The starting design is a 124-residue nanobody, modelled with all three of its binding loops (CDRs) against the target, an Fe2OG dioxygenase domain-containing protein.

Target sequence: MAAVPSEPDQHGLFDMPEPPREPVDLPSGARFLPDWLTMDQQQWIVRQYRQWRNGPVPPRRPRYGSGQMSVEMLSLGWHWAGNGFSRNAVDVNNARILPMPDWAVKVGRMVTGDPTYTPDSLLANHYGPGATMGMHRDADESSPAPVVSLSIGDTCRFRFGNAETRTKPYTDVELRSGDAFVFGGPARWNFHGVPRVLDGTAPDECGITGRLNITMRVTGMDS

Starting nanobody: EVQLLESGGGEVQPGGSLRLSCAASGFTFSIRAMSWYRQAPGKQREWVSTIYYNGRTIYAESVKGRFTISRDNAKNTLYLQMSSLRAEDTAVYYCAKVDLIFSDSGSPTDYYYWGQGTLVTVKP

Predicted structure:
Amino acid sequence: MAAVPSEPDQHGLFDMPEPPREPVDLPSGARFLPDWLTMDQQQWIVRQYRQWRNGPVPPRRPRYGSGQMSVEMLSLGWHWAGNGFSRNAVDVNNARILPMPDWAVKVGRMVTGDPTYTPDSLLANHYGPGATMGMHRDADESSPAPVVSLSIGDTCRFRFGNAETRTKPYTDVELRSGDAFVFGGPARWNFHGVPRVLDGTAPDECGITGRLNITMRVTGMDS
Amino acid sequence: EVQLLESGGGEVQPGGSLRLSCAASGFTFSIRAMSWYRQAPGKQREWVSTIYYNGRTIYAESVKGRFTISRDNAKNTLYLQMSSLRAEDTAVYYCAKVDLIFSDSGSPTDYYYWGQGTLVTVKP
């Protein structure tokens, strides 16, 4: 019998309970809310995403200039197509998109701590192997209301920058399955991105590979 | 397991003051909204006040200006400072946490976690 050497780091991120991570106020008033979704809620949201994928508007990787994003995206409520919002998936199949789910509005109100918060667009971002998102800001909306982000699946390095440049200063935050992140007020227009997803770090019970991000916004279109 | 334990109730004269406390455990208190409710004899339970994790507060009209909700995240404790108490404030006061229950068969529903309550009696 030979002892099999342990693989370095094979279960350090997956199997070991981490100490509770503290909520953190970032510069300009963005907030990190760790372990916000229970596993049951994460599993339920994953099942909703699977239904959406098989619904009237499948996900796609949006184009920009001569390039193409590495992240699969789909929208509910108001569809983002790179240059604005529409009720129809103009860059996919022109079908009417599904409505903004009531559960997402309720979650958004809890995360923002604002009972009047009424997001009208949900963007599901699904990161596969090697997918990233470059530094950008969510500036197609006319509303300054907060952006709410929920993470499920693989852990990511999330980069939260500043409102002036795509570079420093920035703060990197590790977003794990179940985490929420919210930015508004002075931070609403800050550049942010996902330089790295840590492949294979999703909790097994999530039922998804890769990273699923749910982003909620108030577009200003329903005024 | 979510546990909420109220204390600080008692008898007071009209115009008096009381401070209620609620010790919370079994969840990450510092990122959750917390509420007070009350139930007068023979009445339905009614909402009194909510404090969000970010410190934003909202109050029922009947208590606005007289009651102050607050929280101490380091002690996992919710408070209700009551002043200018009136006979109609007599009730059992409950600490509450609301979760969303997601199910495969329907829309999410609100689920309330309640404490045991603490009785406040304002003498006539």
């Amino acid at each position: 019998m030979a002892a099999v050497p342990s693989e370095p780091d094979q279960h350090g991120l997956f199997d070991m309970p981490e100490p509770p991570r503290e909520p953190v106020d970032l510069p300009s008033g963005a907030r990190f809310l760790p372990d916000w979704l229970t596993m049951d809620q994460q599993q339920w949201i994953v099942r909703q995403y699977r239904q959406w994928r098989n619904g009237p508007v499948p996900p796609r990787r949006p184009r920009y200039g001569s390039g193409q994003m590495s992240v699969e995206m789909l929208s509910l409520g108001w569809h983002w197509a790179g240059n604005g919002f529409s009720r129809n998936a103009v860059d996919v199949n022109n079908a009417r998109i599904l409505p903004m789910p009531d559960w997402a509005v309720k979650v958004g109100r809890m995360v923002t701590g604002d009972p009047t918060y009424t997001p009208d667009s949900l963007l599901a971002n699904h990161y596969g192997p090697g997918a990233t998102m470059g530094m950008h800001r969510d500036a197609d909306e006319s509303s300054p209301a907060p952006v709410v982000s929920l993470s499920i699946g693989d852990t990511c390095r999330f980069r939260f920058g500043n409102a002036e440049t795509r570079t420093k200063p920035y703060t990197d935050v590790e977003l794990r399955s179940g985490d929420a992140f919210v930015f508004g007020g002075p931070a609403r227009w800050n550049f942010h991105g996902v330089p790295r997803v840590l492949d294979g770090t999703a909790p097994d019970e999530c039922g998804i590979t890769g990273r699923l991000n749910i982003t909620m916004r108030v577009t200003g279109m329903d005024s | 397991e979510v546990q909420l334990l109220e204390s600080g109730g008692g008898e007071v004269q009209p115009g008096g003051s009381l401070r209620l406390s609620c010790a919370a455990s079994g969840f990450t208190f510092s990122i959750r909204a917390m509420s007070w409710y009350r139930q007068a004899p023979g009445k339905q339970r009614e909402w009194v006040s909510t404090i969000y994790y970010n410190g934003r507060t909202i109050y029922a009209e009947s208590v606005k200006g007289r009651f102050t909700i607050s929280r101490d995240n380091a002690k996992n404790t919710l408070y209700l400072q009551m002043s200018s108490l009136r006979a109609e404030d007599t009730a059992v006061y409950y600490c509450a946490k609301v979760d969303l229950i997601f199910s495969d068969s329907g829309s999410p529903t609100d689920y309330y976690y309640w404490g045991q309550g603490t009785l406040v009696t304002v003498k006539p």

Residues are numbered sequentially along each chain, not by an antibody scheme. CDR1 lies against target Pro23, Leu33 and Trp36, while CDR2 follows the target's stretch from Val111 to Pro115. CDR3 rests on the helices bearing target Trp44 and Trp103. All structures and binding effects here are computed, and none has been tested by experiment.

Trial 1 makes the swap Arg32→Ile in CDR1, where the arginine lies against target Trp36 and hydrogen-bonds to its backbone. Does predicted binding improve on the starting design?

Result: No, it declines. The variant cannot be placed reliably on the target. Isoleucine's side chain cannot donate a hydrogen bond, which may explain the loss.

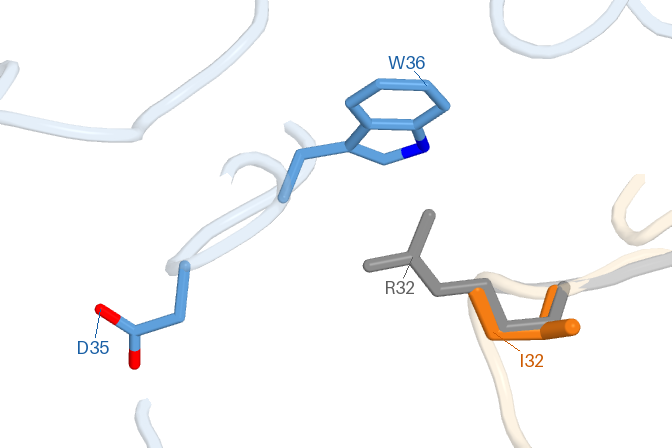
Arg32→Ile beside target Asp35 and Trp36, with the old side chain gray, the new one orange and target residues blue. Only one of the repeated predictions is pictured each time, with dashes for its possible hydrogen bonds; a bond that most other predictions lack is treated as absent in the text.

Trial 2 combines Arg32→Thr/Leu100→Ile/Ser103→Thr. Arg32 and Ser103 bond to the target's backbone at Trp36 and Trp44, respectively. Leu100 touches target Lys106 and Met110, and its backbone bonds to target Gln41. Is affinity expected to increase?

Result: No, a decrease is expected. No dependable binding position emerges, and the effects of the three swaps cannot be separated.

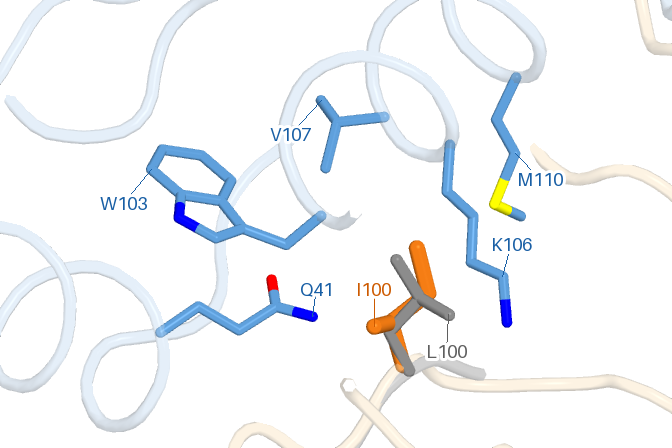
Leu100→Ile among target Gln41, Lys106, Val107 and Met110.

Trial 3 tries Asp104→Tyr in CDR3, where the aspartate only grazes target Trp44. Would I regret ordering it?

Result: Probably, as predicted binding gets worse. The variant's placement is uncertain, and the aspartate's faint contact does not explain the decline.

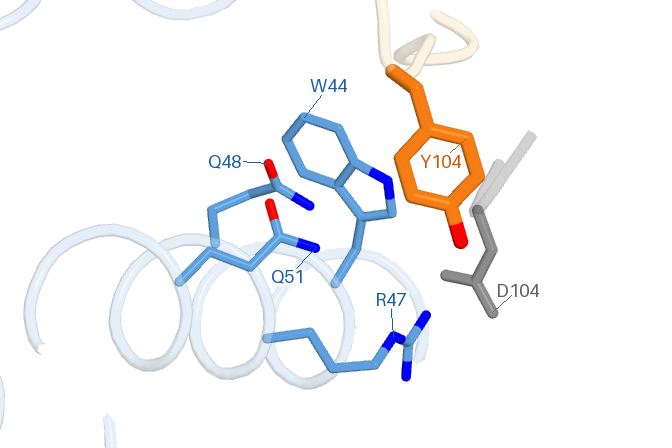
Asp104→Tyr laid onto the earlier design's pose, near target Trp44, Arg47, Gln48 and Gln51.

Trial 4 makes Tyr52→Phe/Thr57→Ala/Pro108→Val. In CDR2, Tyr52 rests on target Gly113 and Pro115, while Thr57 has no lasting contact. Pro108 in CDR3 meets target Trp103. Could these swaps tighten the hold?

Result: Yes, a tighter hold is predicted, and all three are carried forward. Phe52 keeps the same partners, suggesting that the hydroxyl is dispensable. Val108 touches target Lys106 as well as Trp103. That added packing may help, but no swap can be credited alone.

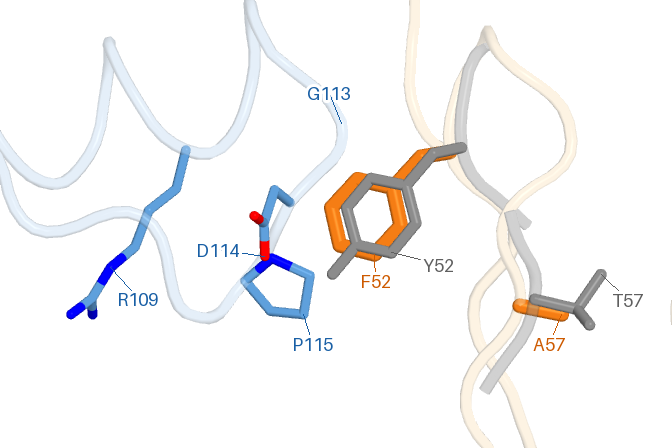
Tyr52→Phe/Thr57→Ala with target Arg109, Gly113, Asp114 and Pro115.

Trial 5 tries Tyr53→Leu in CDR2. The tyrosine contacts target Arg31, Leu33 and Val111 and hydrogen-bonds to that valine's backbone. Does modelled binding improve on the best design so far?

Result: Yes, it improves in the model, and the swap is kept. Leu53 retains only the contact with target Leu33, so the contacts alone do not explain the gain. A smaller nonpolar side chain may fit more comfortably here.

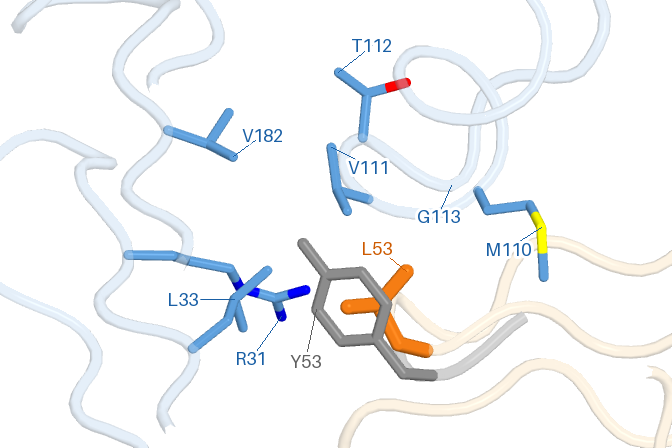
Tyr53→Leu near target Arg31, Leu33, Val111 and Thr112.

Trial 6 makes Asn54→Tyr. This CDR2 asparagine sits against target Gly113 and bonds to the backbone of both Thr112 and Gly113. Should we expect higher affinity?

Result: No, lower affinity is expected. Tyr54 touches target Arg31 and Thr112 and hydrogen-bonds to Arg31, but the backbone bonds vanish, and binder Leu53 leaves target Leu33. The ring is probably too bulky for a spot that suits a short amide.

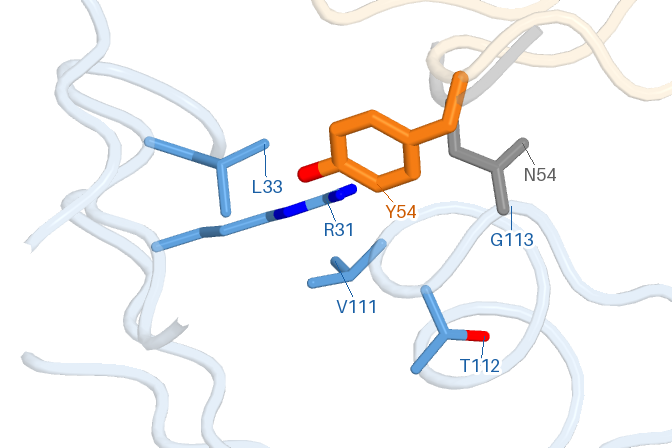
Asn54→Tyr with target Arg31, Leu33, Thr112 and Gly113.

Trial 7 tries Arg56→Ser in CDR2, where the arginine forms a salt bridge with target Asp114 and leans on Pro115. Is this an order I would regret?

Result: Probably, since predicted binding is far worse. Ser56 gives up both contacts and bonds to the backbone of target Gly113, which binder Asn54 no longer touches. Binder Leu100 gains a contact with target Val107. Serine seems too short to cover the surface that arginine reaches.

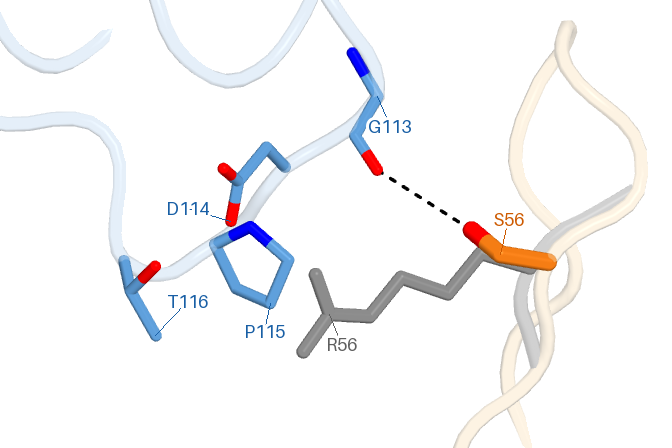
Arg56→Ser beside target Gly113, Asp114, Pro115 and Thr116.

Trial 8 makes Asp99→Leu, replacing a CDR3 residue with no consistent target contact. Could it give a firmer grip?

Result: Yes, the modelled grip is firmer, and Leu99 joins the best design so far. It only brushes target Thr38 and Gln41, while binder Arg32 gains a hydrogen bond to the backbone of target Asp35. The benefit may be indirect, with removal of the negative charge freeing that arginine to engage the target.

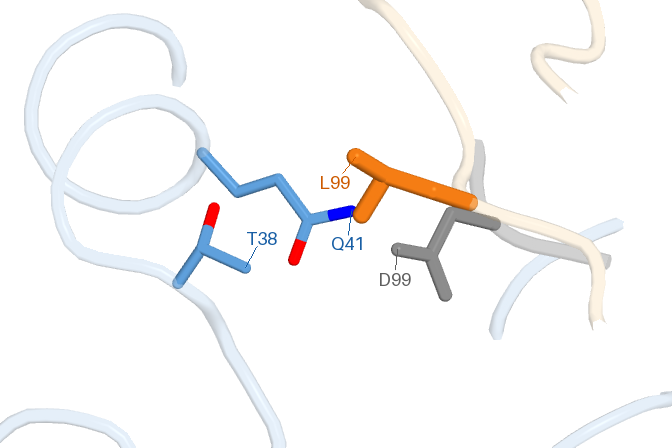
Asp99→Leu near target Thr38 and Gln41.

Trial 9 tries Phe102→Leu in CDR3. The ring nestles among target Gln41, Trp44, Ile45 and Trp103. Is predicted binding better than in the best design so far?

Result: No, it is predicted to fall sharply. Leu102 keeps the other partners but misses target Ile45. The larger, flat ring probably fills this tryptophan-lined space more completely.

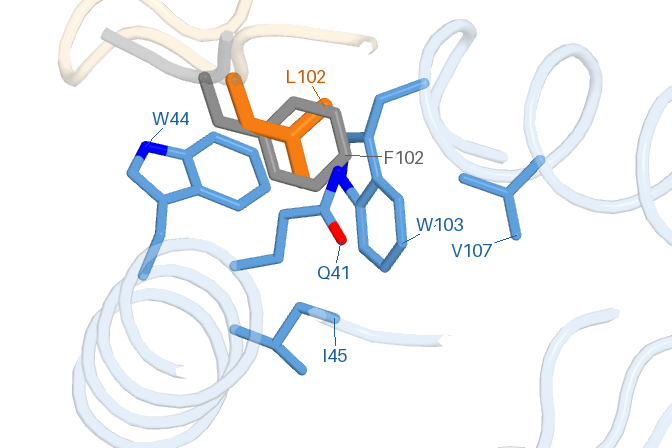
Phe102→Leu among target Gln41, Trp44, Ile45 and Trp103.

Trial 10 combines Leu53→Tyr/Leu99→Asp/Asp110→Glu. Leu53 touches target Leu33, Leu99 skims target Thr38 and Gln41, and Asp110 in CDR3 forms a salt bridge with target Lys106. Is affinity expected to rise?

Result: No, a large drop is expected. Tyr53 recovers its earlier contacts, but neither Asp99 nor Glu110 steadily engages the target. Binder Thr28 loses touch with target Pro23, and the bonds from Arg32 to target Asp35 and from Asn54 to target Gly113 disappear. Undoing two favorable swaps probably contributes, so the cost of the lost salt bridge is unclear.

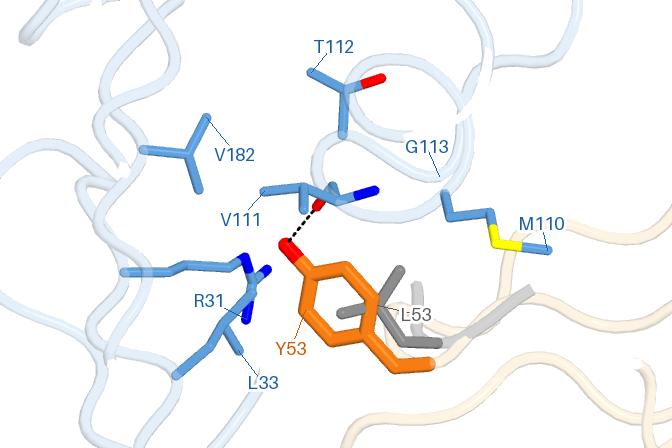
Leu53→Tyr near target Arg31, Leu33 and Val111.

Trial 11 makes Arg32→Tyr/Leu100→Met/Phe102→Leu. Arg32 bonds to the backbone of target Asp35 and Trp36. Leu100 lies against target Lys106, Val107 and Met110, and Phe102 against target Gln41, Trp44, Ile45 and Trp103. Would I be sorry to have ordered this?

Result: Probably, because computed binding is much worse. The model finds no trustworthy arrangement for the pair. Phe102→Leu is already costly alone, so the part played by the other swaps is unknown.

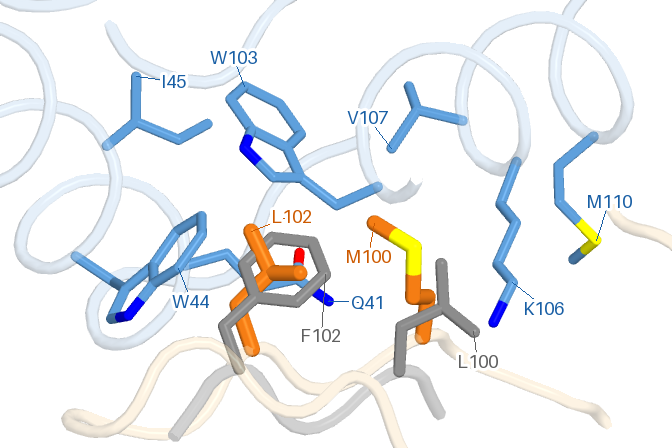
Leu100→Met/Phe102→Leu with target Trp44, Ile45, Trp103 and Met110.

Trial 12 tries Arg56→His, replacing the arginine that pairs with target Asp114 and rests on Pro115. Could the hold tighten?

Result: No, the predicted hold stays similar, and Arg56 remains. His56 loses the salt bridge but still covers target Pro115. Since serine loses both and fares far worse, packing against the proline may matter more than the charge pair.

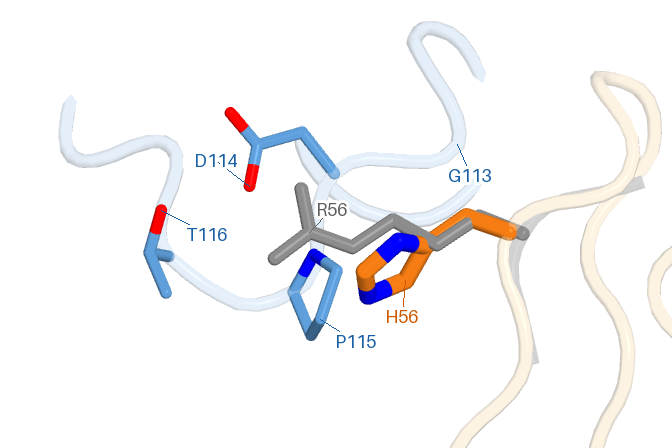
Arg56→His beside target Asp114 and Pro115.

Trial 13 combines Asn54→His/Leu99→Asn/Asp104→Tyr. Asn54 bonds to the backbone of target Thr112 and Gly113, and Leu99 lightly touches target Thr38 and Gln41. Asp104 now forms a salt bridge with target Arg47. Does predicted binding improve?

Result: No, it declines steeply in the model. His54 turns to target Arg31, as tyrosine does there, and binder Leu53 again leaves target Leu33. Asn99 keeps the faint contacts, Tyr104 trades the salt bridge for a brush with target Trp44, and binder Phe102 loses target Trp103. Several of these losses may contribute.

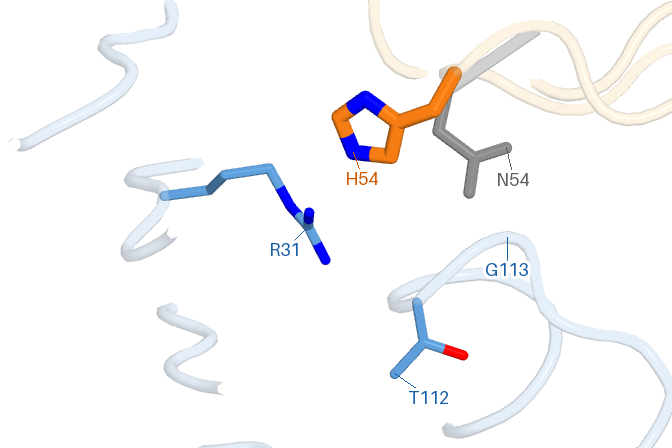
Asn54→His with target Arg31, Thr112 and Gly113.

Trial 14 makes Phe52→Val/Leu100→Phe/Gly106→Val. Phe52 covers target Gly113 and Pro115, Leu100 meets target Gln41, Lys106, Val107 and Met110, and Gly106 in CDR3 just reaches target Trp44. Is a gain in affinity expected?

Result: No, a large loss is expected. The pose is too uncertain to show new contacts. Lost packing at binder position 52, crowding at 100 or reduced flexibility at 106 could each play a part.

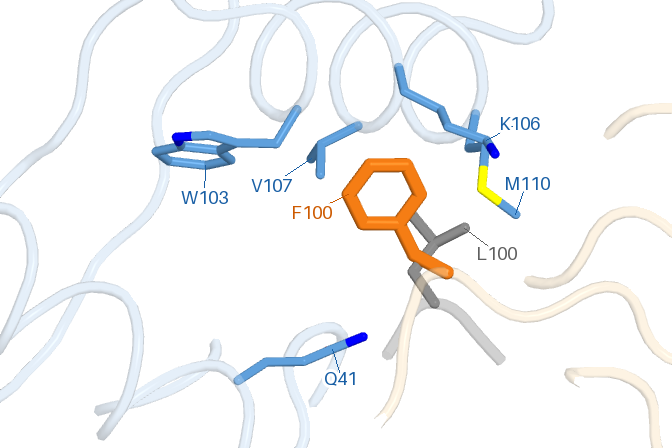
Leu100→Phe laid onto the earlier design's pose, among target Gln41, Lys106, Val107 and Met110.

The best design overall comes from trial 8 and carries Tyr52→Phe/Tyr53→Leu/Thr57→Ala/Asp99→Leu/Pro108→Val. It is predicted to bind far better than the start, and its interface is modelled with confidence.

Final nanobody: EVQLLESGGGEVQPGGSLRLSCAASGFTFSIRAMSWYRQAPGKQREWVSTIFLNGRAIYAESVKGRFTISRDNAKNTLYLQMSSLRAEDTAVYYCAKVLLIFSDSGSVTDYYYWGQGTLVTVKP

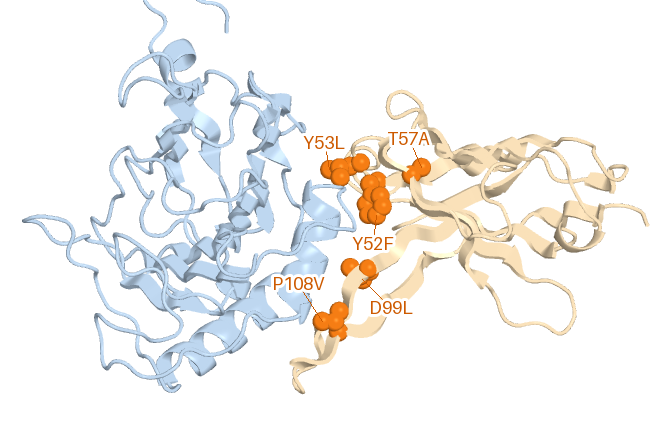
The final complex, with the target pale blue, the binder pale orange and side chains that differ from the start as orange spheres.

What does this target want from a binder? The predictions favor nonpolar CDR3 side chains against its helices, most clearly Phe102 reaching target Ile45 beside Trp44 and Trp103. Binder Val98, Leu100 and Val108 extend that patch, and Asp104 and Asp110 pair with target Arg47 and Lys106, though of these five only Asp104 is changed alone. Leucine is favored over aspartate at binder position 99, despite little direct contact.

Elsewhere on the binder, the predictions favor Arg32 and the compact Asn54 for hydrogen bonds to the target's backbone, and leucine over tyrosine at 53. Phe52 lies on target Pro115, and binder position 56 does best with a side chain that also reaches that proline, either arginine or histidine. The swaps to avoid are those that put isoleucine at 32, a ring at 54, serine at 56, leucine at 102 or tyrosine at 104.